The target is a CoA pyrophosphatase from the Bacteroidota/Chlorobiota group.

Target sequence: MKNLASLITSRLNGPLPGPPAQFRMAPRSDEGVPDRNLPPDLARRSGVMLLLFDGITDPELVLTLRSNQLNQHSNQISLPGGRLERGEEIEDAALRETREEVGIDPSLITVLGFLTPLHVPVSGNIIHPVVGWLDHPPKLIPDHDEVAEAFTMPLNRLFDPTCLKQTRRNLHGTEYNIPYWDVHRIPLWGATAMILSEFCELVGDITP

Starting minibinder sequence: MIPPLTPEERERFEALLPRKEAALESERRARANPDGDMNEDILLMFDQRRLMGVLAEAFPDVSNDIEENVAVLRELLAQ

Predicted starting complex, target first:
């Protein structure tokens, strides 16, 4: 899939789908009240790695499963990543965290470009997605201090409508419909799903 | 110079206040623990967007900062 990496790079250099695509996988209320953008915040920056490679039949991506530090079973599926250290560039943070969490040598990763930052003002975070490419399937060596599981998943699962599900959550008296991908025993939703939603819109016509 | 609340607005905003106070407390916890659950933070973010929209429907110039937003709502209800 050398050709796919070049096509993705070309798309990343053009206009990005942006927040409308991210928001396709956002929580939604059924209540008919207006919705208001929160202001941007001077926030800590994080880099995350959307890492792709050629699988046996289809391109695959690298994901992690984080665990609750209090031994609760509230896990989340995430891209490898974490906060920038002082003086670090976005791509270097994403590469460093990928090595730390899943054991992939950064020298094997080709950075193809960046997706739209995801602003999370309520916690003072900005997540910067980095899109990377591996020429060969990785050997994942999870750091169990950081992640409970490291795994790969075919990209085409995100285009399979049977994998797209909804669940309901109540927060502060409001019922929310939460879209998720049913691709793992833990639902793929939230920030990770919003980032992947933009990627899927960017490349949907060039991947099967 | 803010017009008095209609009875309908007052009822709506009285119901809104405890939800916004809970959202403010959730934001305070999220900011105190920024390495926490980013998926829950996404849900908190969209909940705040909705709750702020309710007050902004009647008062479009109200602040998008939740602490200031709660303060304005309290003042409106105290009248």
């Amino acid at each position: 899939m050398k050709n796919l990496a070049s096509l993705i790079t070309s798309r990343l250099n053009g206009p990005l789908p942006g927040p409308p695509a991210q928001f396709r996988m956002a929580p939604r209320s059924d209540e008919g009240v207006p919705d208001r953008n929160l202001p941007p915040d001077l926030a800590r920056r994080s880099g995350v790695m959307l890492l792709l490679f050629d699988g046996i039949t289809d391109p695959e991506l690298v994901l992690t499963l984080r665990s609750n530090q209090l031994n609760q079973h509230s896990n989340q599926i995430s891209l490898p990543g974490g906060r920038l250290e002082r003086g670090e560039e976005i791509e270097d943070a994403a590469l460093r965290e990928t090595r730390e969490e899943v054991g992939i040598d950064p020298s094997l990763i080709t950075v193809l470009g960046f997706l739209t930052p995801l602003h999370v003002p309520v916690s003072g975070n900005i997540i910067h997605p980095v899109v990377g490419w591996l020429d060969h399937p990785p050997k994942l060596i999870p750091d169990h201090d950081e992640v409970a599981e490291a795994f790969t998943m075919p990209l085409n699962r995100l285009f399979d409508p049977t994998c797209l599900k909804q669940t309901r959550r109540n927060l502060h008296g409001t019922e929310y419909n939460i879209p998720y991908w049913d691709v793992h025993r833990i639902p793929l939703w939230g920030a990770t799903a919003m980032i992947l939603s933009e990627f899927c819109e960017l490349v949907g016509d060039i991947t099967p | 110079m803010i017009p008095p609340l209609t009875p309908e607005e007052r009822e709506r905003f009285e119901a809104l206040l405890p939800r916004k106070e809970a959202a403010l407390e959730s934001e305070r916890r999220a900011r105190a623990n920024p390495d926490g659950d980013m998926n829950e933070d996404i849900l908190l973010m969209f909940d705040q967007r909705r709750l702020m929209g309710v007050l902004a429907e009647a008062f479009p110039d109200v602040s998008n900062d939740i602490e200031e937003n709660v303060a304005v709502l309290r003042e409106l209800l105290a009248q």

Every structure and binding effect described here is computed; none has been measured.

We begin with I42M, which ranks worse than the starting design. In the binder's second helix, Ile42 rests against the target's Pro27, Val120, Gly190, Ala191 and Met194. Methionine reaches Leu118 but gives up Pro27 and Gly190, and the binder's first loop loses several contacts, perhaps because the longer side chain shifts the fit. The starting design remains the incumbent.

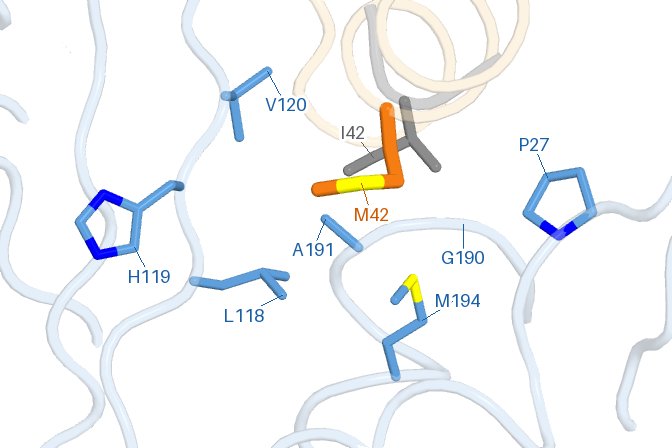
I42M near the target's Pro27, Leu118, Val120 and Met194, with the old side chain gray, the new one orange and target residues blue. Only one of the repeated predictions is pictured each time, with dashes for its possible hydrogen bonds; the description keeps to bonds found in a majority of the models.

D35Q is predicted to weaken binding sharply. Asp35, in that first loop, forms a salt bridge with the target's Arg83. Glutamine is neutral and longer, and either property could matter, but the variant yields no reliable complex to inspect.

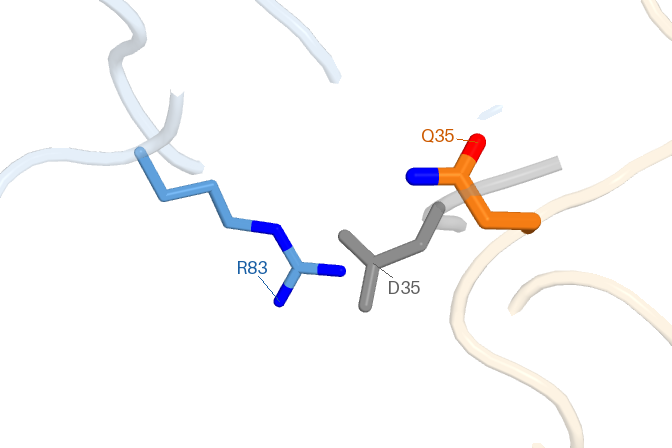
D35Q overlaid on the incumbent's pose, beside the target's Arg83.

R50V ranks far worse. From the second helix, Arg50 pairs with the target's Glu31 and leans on Val33. Valine cannot form that salt bridge, which may be costly in this sequence, although the variant's placement is too uncertain to tell.

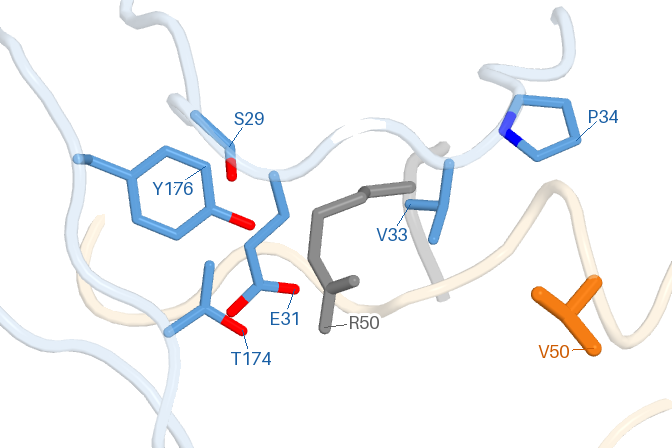
R50V overlaid on the incumbent's pose, near the target's Glu31 and Val33.

One position earlier, R49H is predicted to destabilize the complex greatly. Arg49 touches the target's Phe23 and its loop from Asp35 to Leu38, making a salt bridge to that aspartate. Histidine, shorter and mostly uncharged, contacts the target's Pro34, Leu38 and Asp35 backbone, but loses the bridge and the hydrogen bonds to Arg36 and Asn37. A looser grip on this loop is a plausible cause.

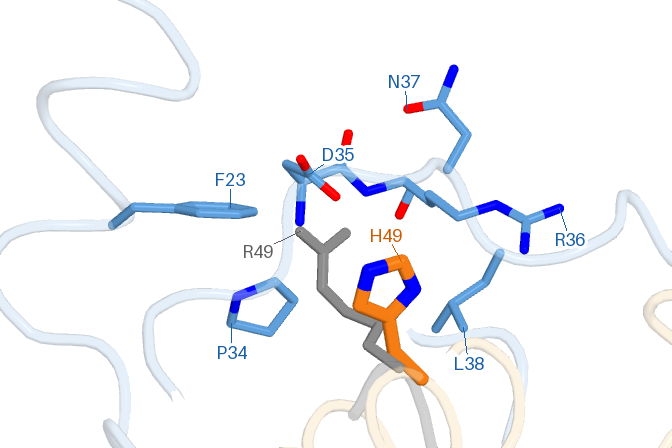
R49H with the target's Phe23 and residues Pro34 through Leu38.

The design D37I/D41L/F46L is far inferior by the score and cannot be placed with confidence. The binder's loop residue Asp37 only grazes the target, but in the second helix Asp41 hydrogen-bonds to the target's Ser123, and Phe46 sits against Phe23, Ala26, Pro27 and Met194. Leucine offers neither the hydrogen bond nor the broad ring, though no single substitution can be blamed.

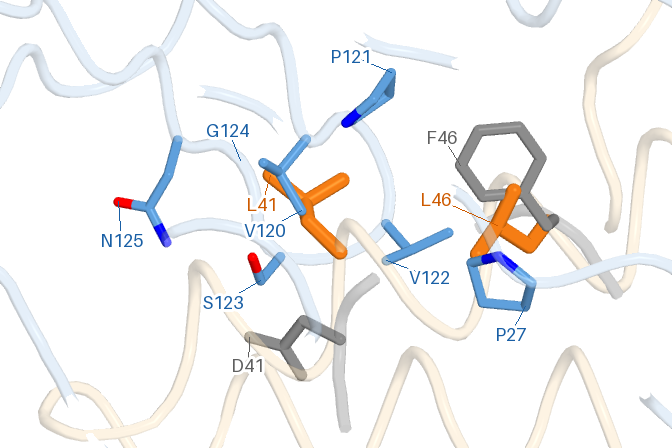
F46L and D41L overlaid on the incumbent's pose, near the target's Pro27 and Ser123.

With A22K/S26R/N39Q, binding is predicted to be severely impaired, and no dependable pose emerges. Ala22 and Ser26, small residues of the first helix, meet the target's His172. Asn39, in the second helix, hydrogen-bonds to the target's Gln76 and Ala191 backbone. All three replacements are longer, so crowding is a reasonable guess.

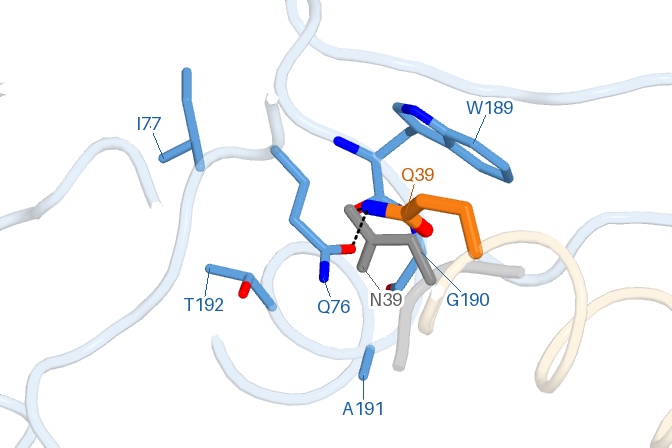
N39Q among the target's Gln76, Trp189, Gly190 and Ala191.

F46Y/E57T/F59L ranks much worse. Tyr46 keeps the target's Ala26 and Pro27 but loses Phe23 and Met194, suggesting that a hydroxyl suits this nonpolar patch poorly. However, Thr57, farther along the helix, also gives up the target's Pro34, and Leu59, in the following loop, loses a faint touch on Arg36, so the cause may be shared.

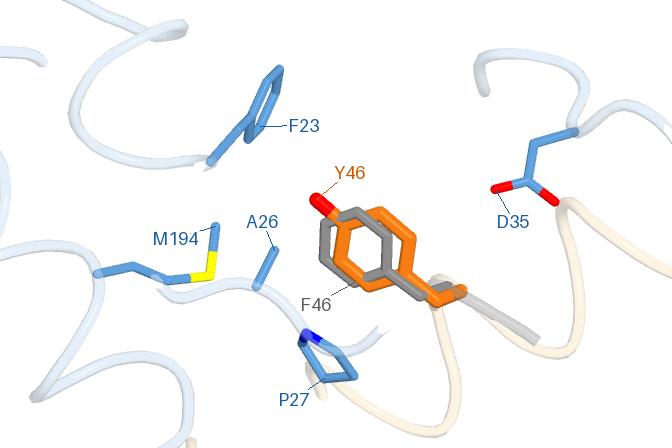
F46Y beside the target's Phe23, Ala26, Pro27 and Met194.

P34Y is predicted to weaken binding greatly, leaving no trustworthy pose. The binder's Pro34 nestles against the target's Arg44 and Arg83, and its backbone hydrogen-bonds to Asn125. Proline restricts the backbone, so a bulky tyrosine may both relax the first loop and overfill the site.

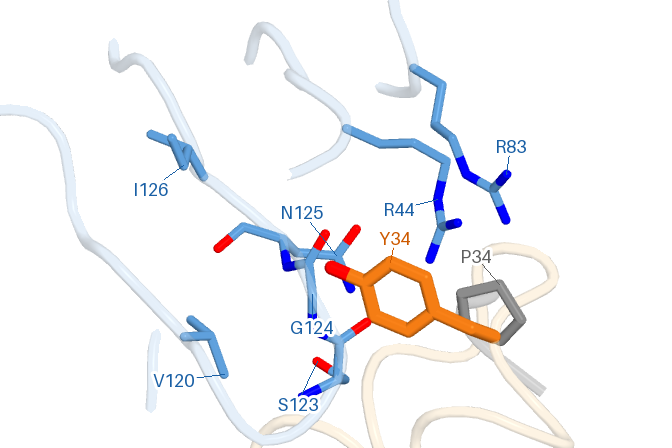
P34Y overlaid on the incumbent's pose, near the target's Arg44, Arg83 and Asn125.

In the same loop, D37E ranks far worse, again without a credible complex. Asp37 merely brushes the target's Ser74 and Gln76, and glutamate preserves its charge, so the contacts do not explain the result.

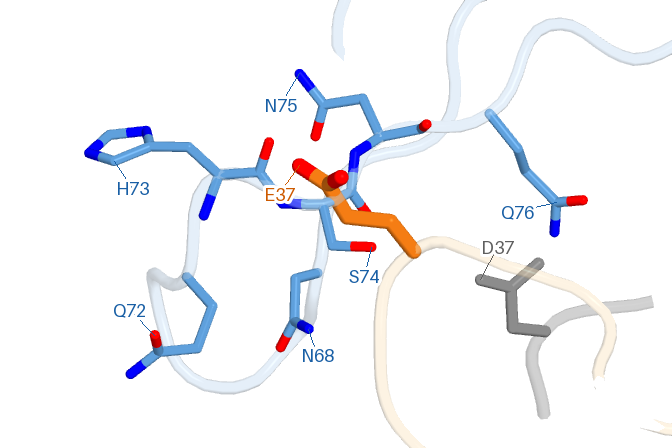
D37E overlaid on the incumbent's pose, near the target's Ser74 and Gln76.

A23Q/D35N/E40M ranks about level with the incumbent, which stays. Gln23, in the first helix, gains a hydrogen bond to the target's His172. Asn35 loses the salt bridge to Arg83, while Met40, in the second helix, trades a salt bridge with Arg169 for packing against it. Gains may offset losses, but neither bridge seems indispensable, so charge alone is unlikely to explain D35Q.

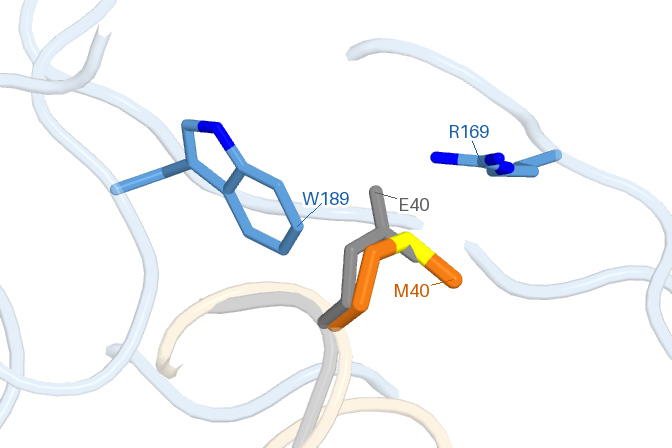
E40M beside the target's Arg169 and Trp189.

A23G/L43S/E57Q is predicted to destabilize the complex severely, and its pose is unresolved. In the second helix, Leu43 fits among the target's Pro27, Arg169, Leu171, Tyr176 and Ile178, a largely hydrophobic site that serine would leave underfilled. Gly23 might also loosen the first helix, and Gln57 alters a residue touching the target's Pro34.

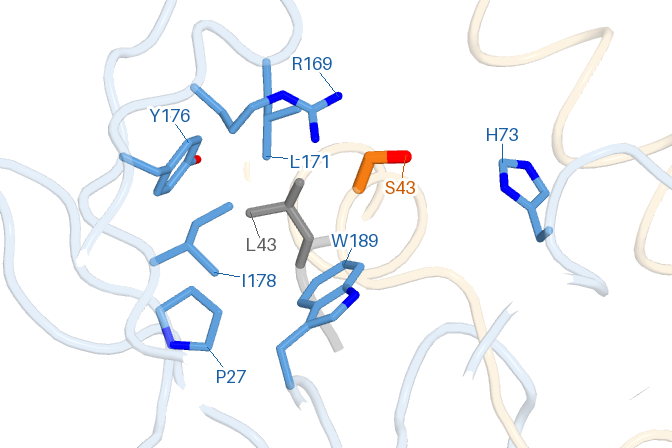
L43S among the target's Pro27, Arg169, Leu171, Tyr176 and Ile178.

K20M/M45T/R50V is superior by the score and becomes the incumbent. Position 20, in the first helix, makes no lasting target contact before or after. Thr45, in the second, keeps the target's Pro121 but releases Val122. Val50 replaces the salt bridge with packing on the target's Glu31 and Tyr176. Since R50V alone ranks far worse, its effect evidently depends on one or both companions.

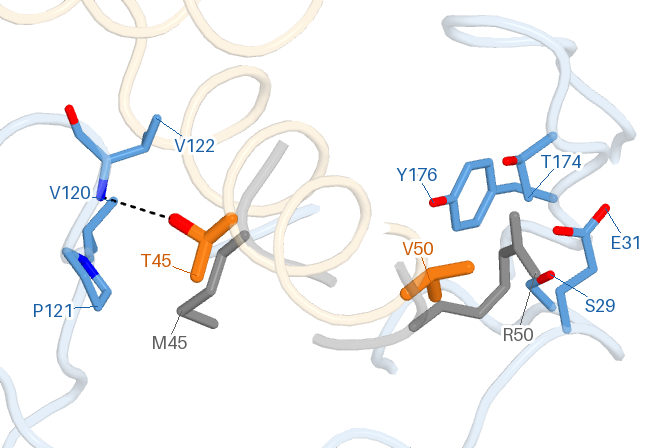
R50V and M45T near the target's Glu31, Tyr176, Pro121 and Val122.

Added to that design, E27Y is predicted to strengthen binding and is carried forward. Both glutamate and tyrosine reach from the first helix to the target's Val122, but an aromatic ring is probably a better neighbor for valine than a carboxylate. The binder's Pro34 also regains its backbone hydrogen bond to Asn125, lost in the previous design.

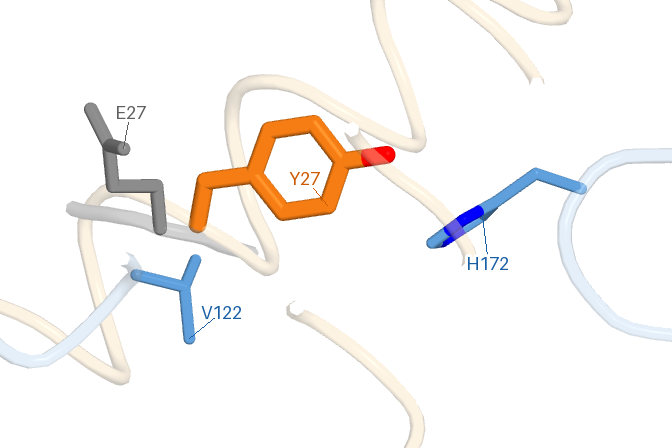
E27Y with the target's Val122 and His172.

R19Y/I42L/R49A ranks far worse and has no convincing pose. In the incumbent, the first helix's Arg19 now forms a salt bridge with the target's Glu31 and hydrogen-bonds to Thr174 and the His172 backbone. Arg49, by contrast, hardly meets the target. Losing Arg19 is therefore a natural suspect, although Leu42 also reshapes a hydrophobic contact at the target's Leu118 and Met194.

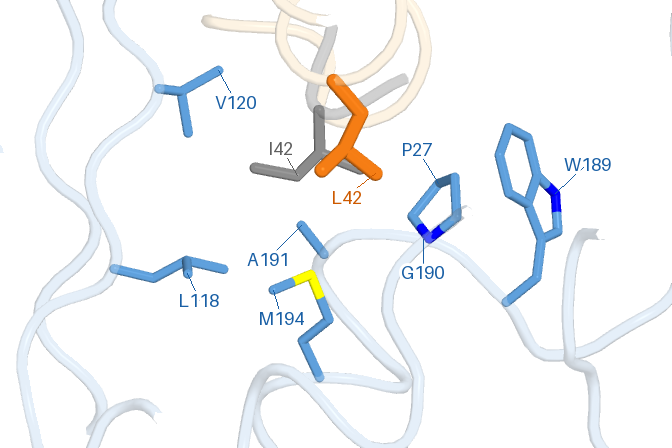
I42L overlaid on the incumbent's pose, near the target's Leu118, Ala191 and Met194.

I42M/Q48V/E75R is predicted to improve binding and takes over as the incumbent. Met42 keeps the target's Leu118, Ala191 and Met194 while releasing Gly190. Val48, in the same helix, only skims the target's Leu38 and Val122, as glutamine did, and position 75, in the third helix, has no persistent contact. These contacts offer no clear explanation. I42M ranked worse in the starting sequence, so context or its companions may make the difference.

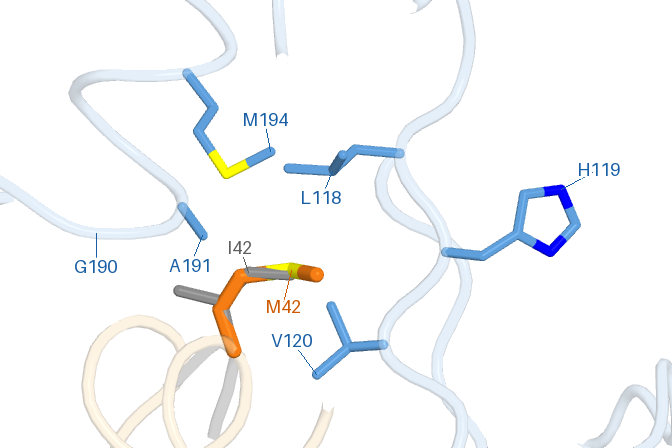
I42M with the target's Leu118, Gly190, Ala191 and Met194.

A23R/D37N/E40D is much inferior by the score. Arg23 adds hydrogen bonds to the target's Thr174 and His172 backbone, but the binder's Arg19 loses His172 and Gly173, hinting that the two arginines compete. Asn37 switches from the target's Gln76 to Ser74, and the shorter Asp40 keeps the Arg169 salt bridge but no longer reaches Trp189. New hydrogen bonds need not repay the contacts they displace.

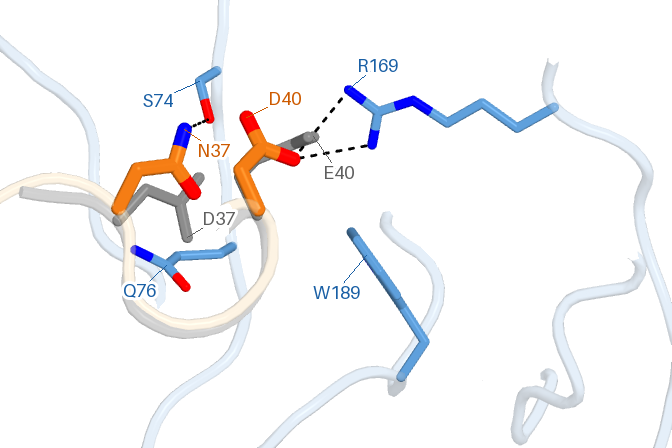
D37N and E40D near the target's Ser74, Gln76, Arg169 and Trp189.

S26M/Y27M/E40W is predicted to impair binding. Met26 exchanges a hydrogen bond to the target's His172 for packing, and Met27 touches Val122 without an aromatic ring. Trp40 spreads across the target's His73, Gln76, Arg169 and Trp189 but forfeits the salt bridge, and the binder's Leu43 loses Arg169. The added bulk apparently does not compensate for these combined losses.

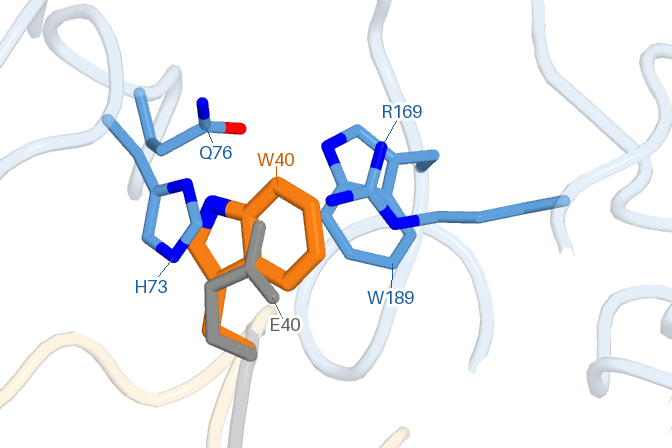
E40W among the target's His73, Gln76, Arg169 and Trp189.

The best design overall carries K20M/E27Y/I42M/M45T/Q48V/R50V/E75R. It ranks far better than the start, and its interface is predicted with confidence.

Final sequence: MIPPLTPEERERFEALLPRMEAALESYRRARANPDGDMNEDMLLTFDVRVLMGVLAEAFPDVSNDIEENVAVLRRLLAQ

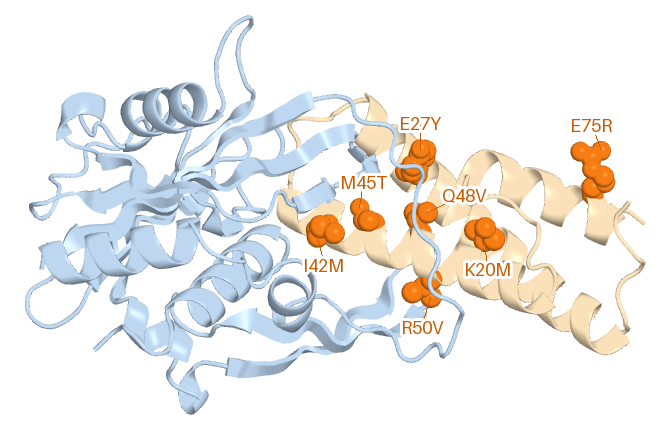
The final complex, with the target pale blue, the binder pale orange and side chains that differ from the start as orange spheres.

For this target, the predictions favor a second helix with a hydrophobic center: Met42 or Ile42 against the target's Ala191 and Met194, Leu43 against Leu171, Tyr176 and Ile178, and Phe46 against Phe23 and Pro27. Polar binder residues surround it, with Asn39 bonding to the target's backbone around Ala191, Asp41 to Ser123, and Asp47 to His172 and Tyr176. Arg49 pairs with the target's Asp35. Many of these preferences rest on grouped substitutions or modelled contacts alone.

On the first helix, the predictions favor aromatic Tyr27 over the target's Val122, with Arg19 and small residues at 22 and 26 around His172. In the binder's first loop, they favor Pro34 and short side chains at 35 and 37. They argue against lengthening those loop residues, putting polar groups at 43 or 46, and crowding the target's His172. Finally, Met42 and Val50 rank well only alongside other substitutions, so each is best judged within the full sequence.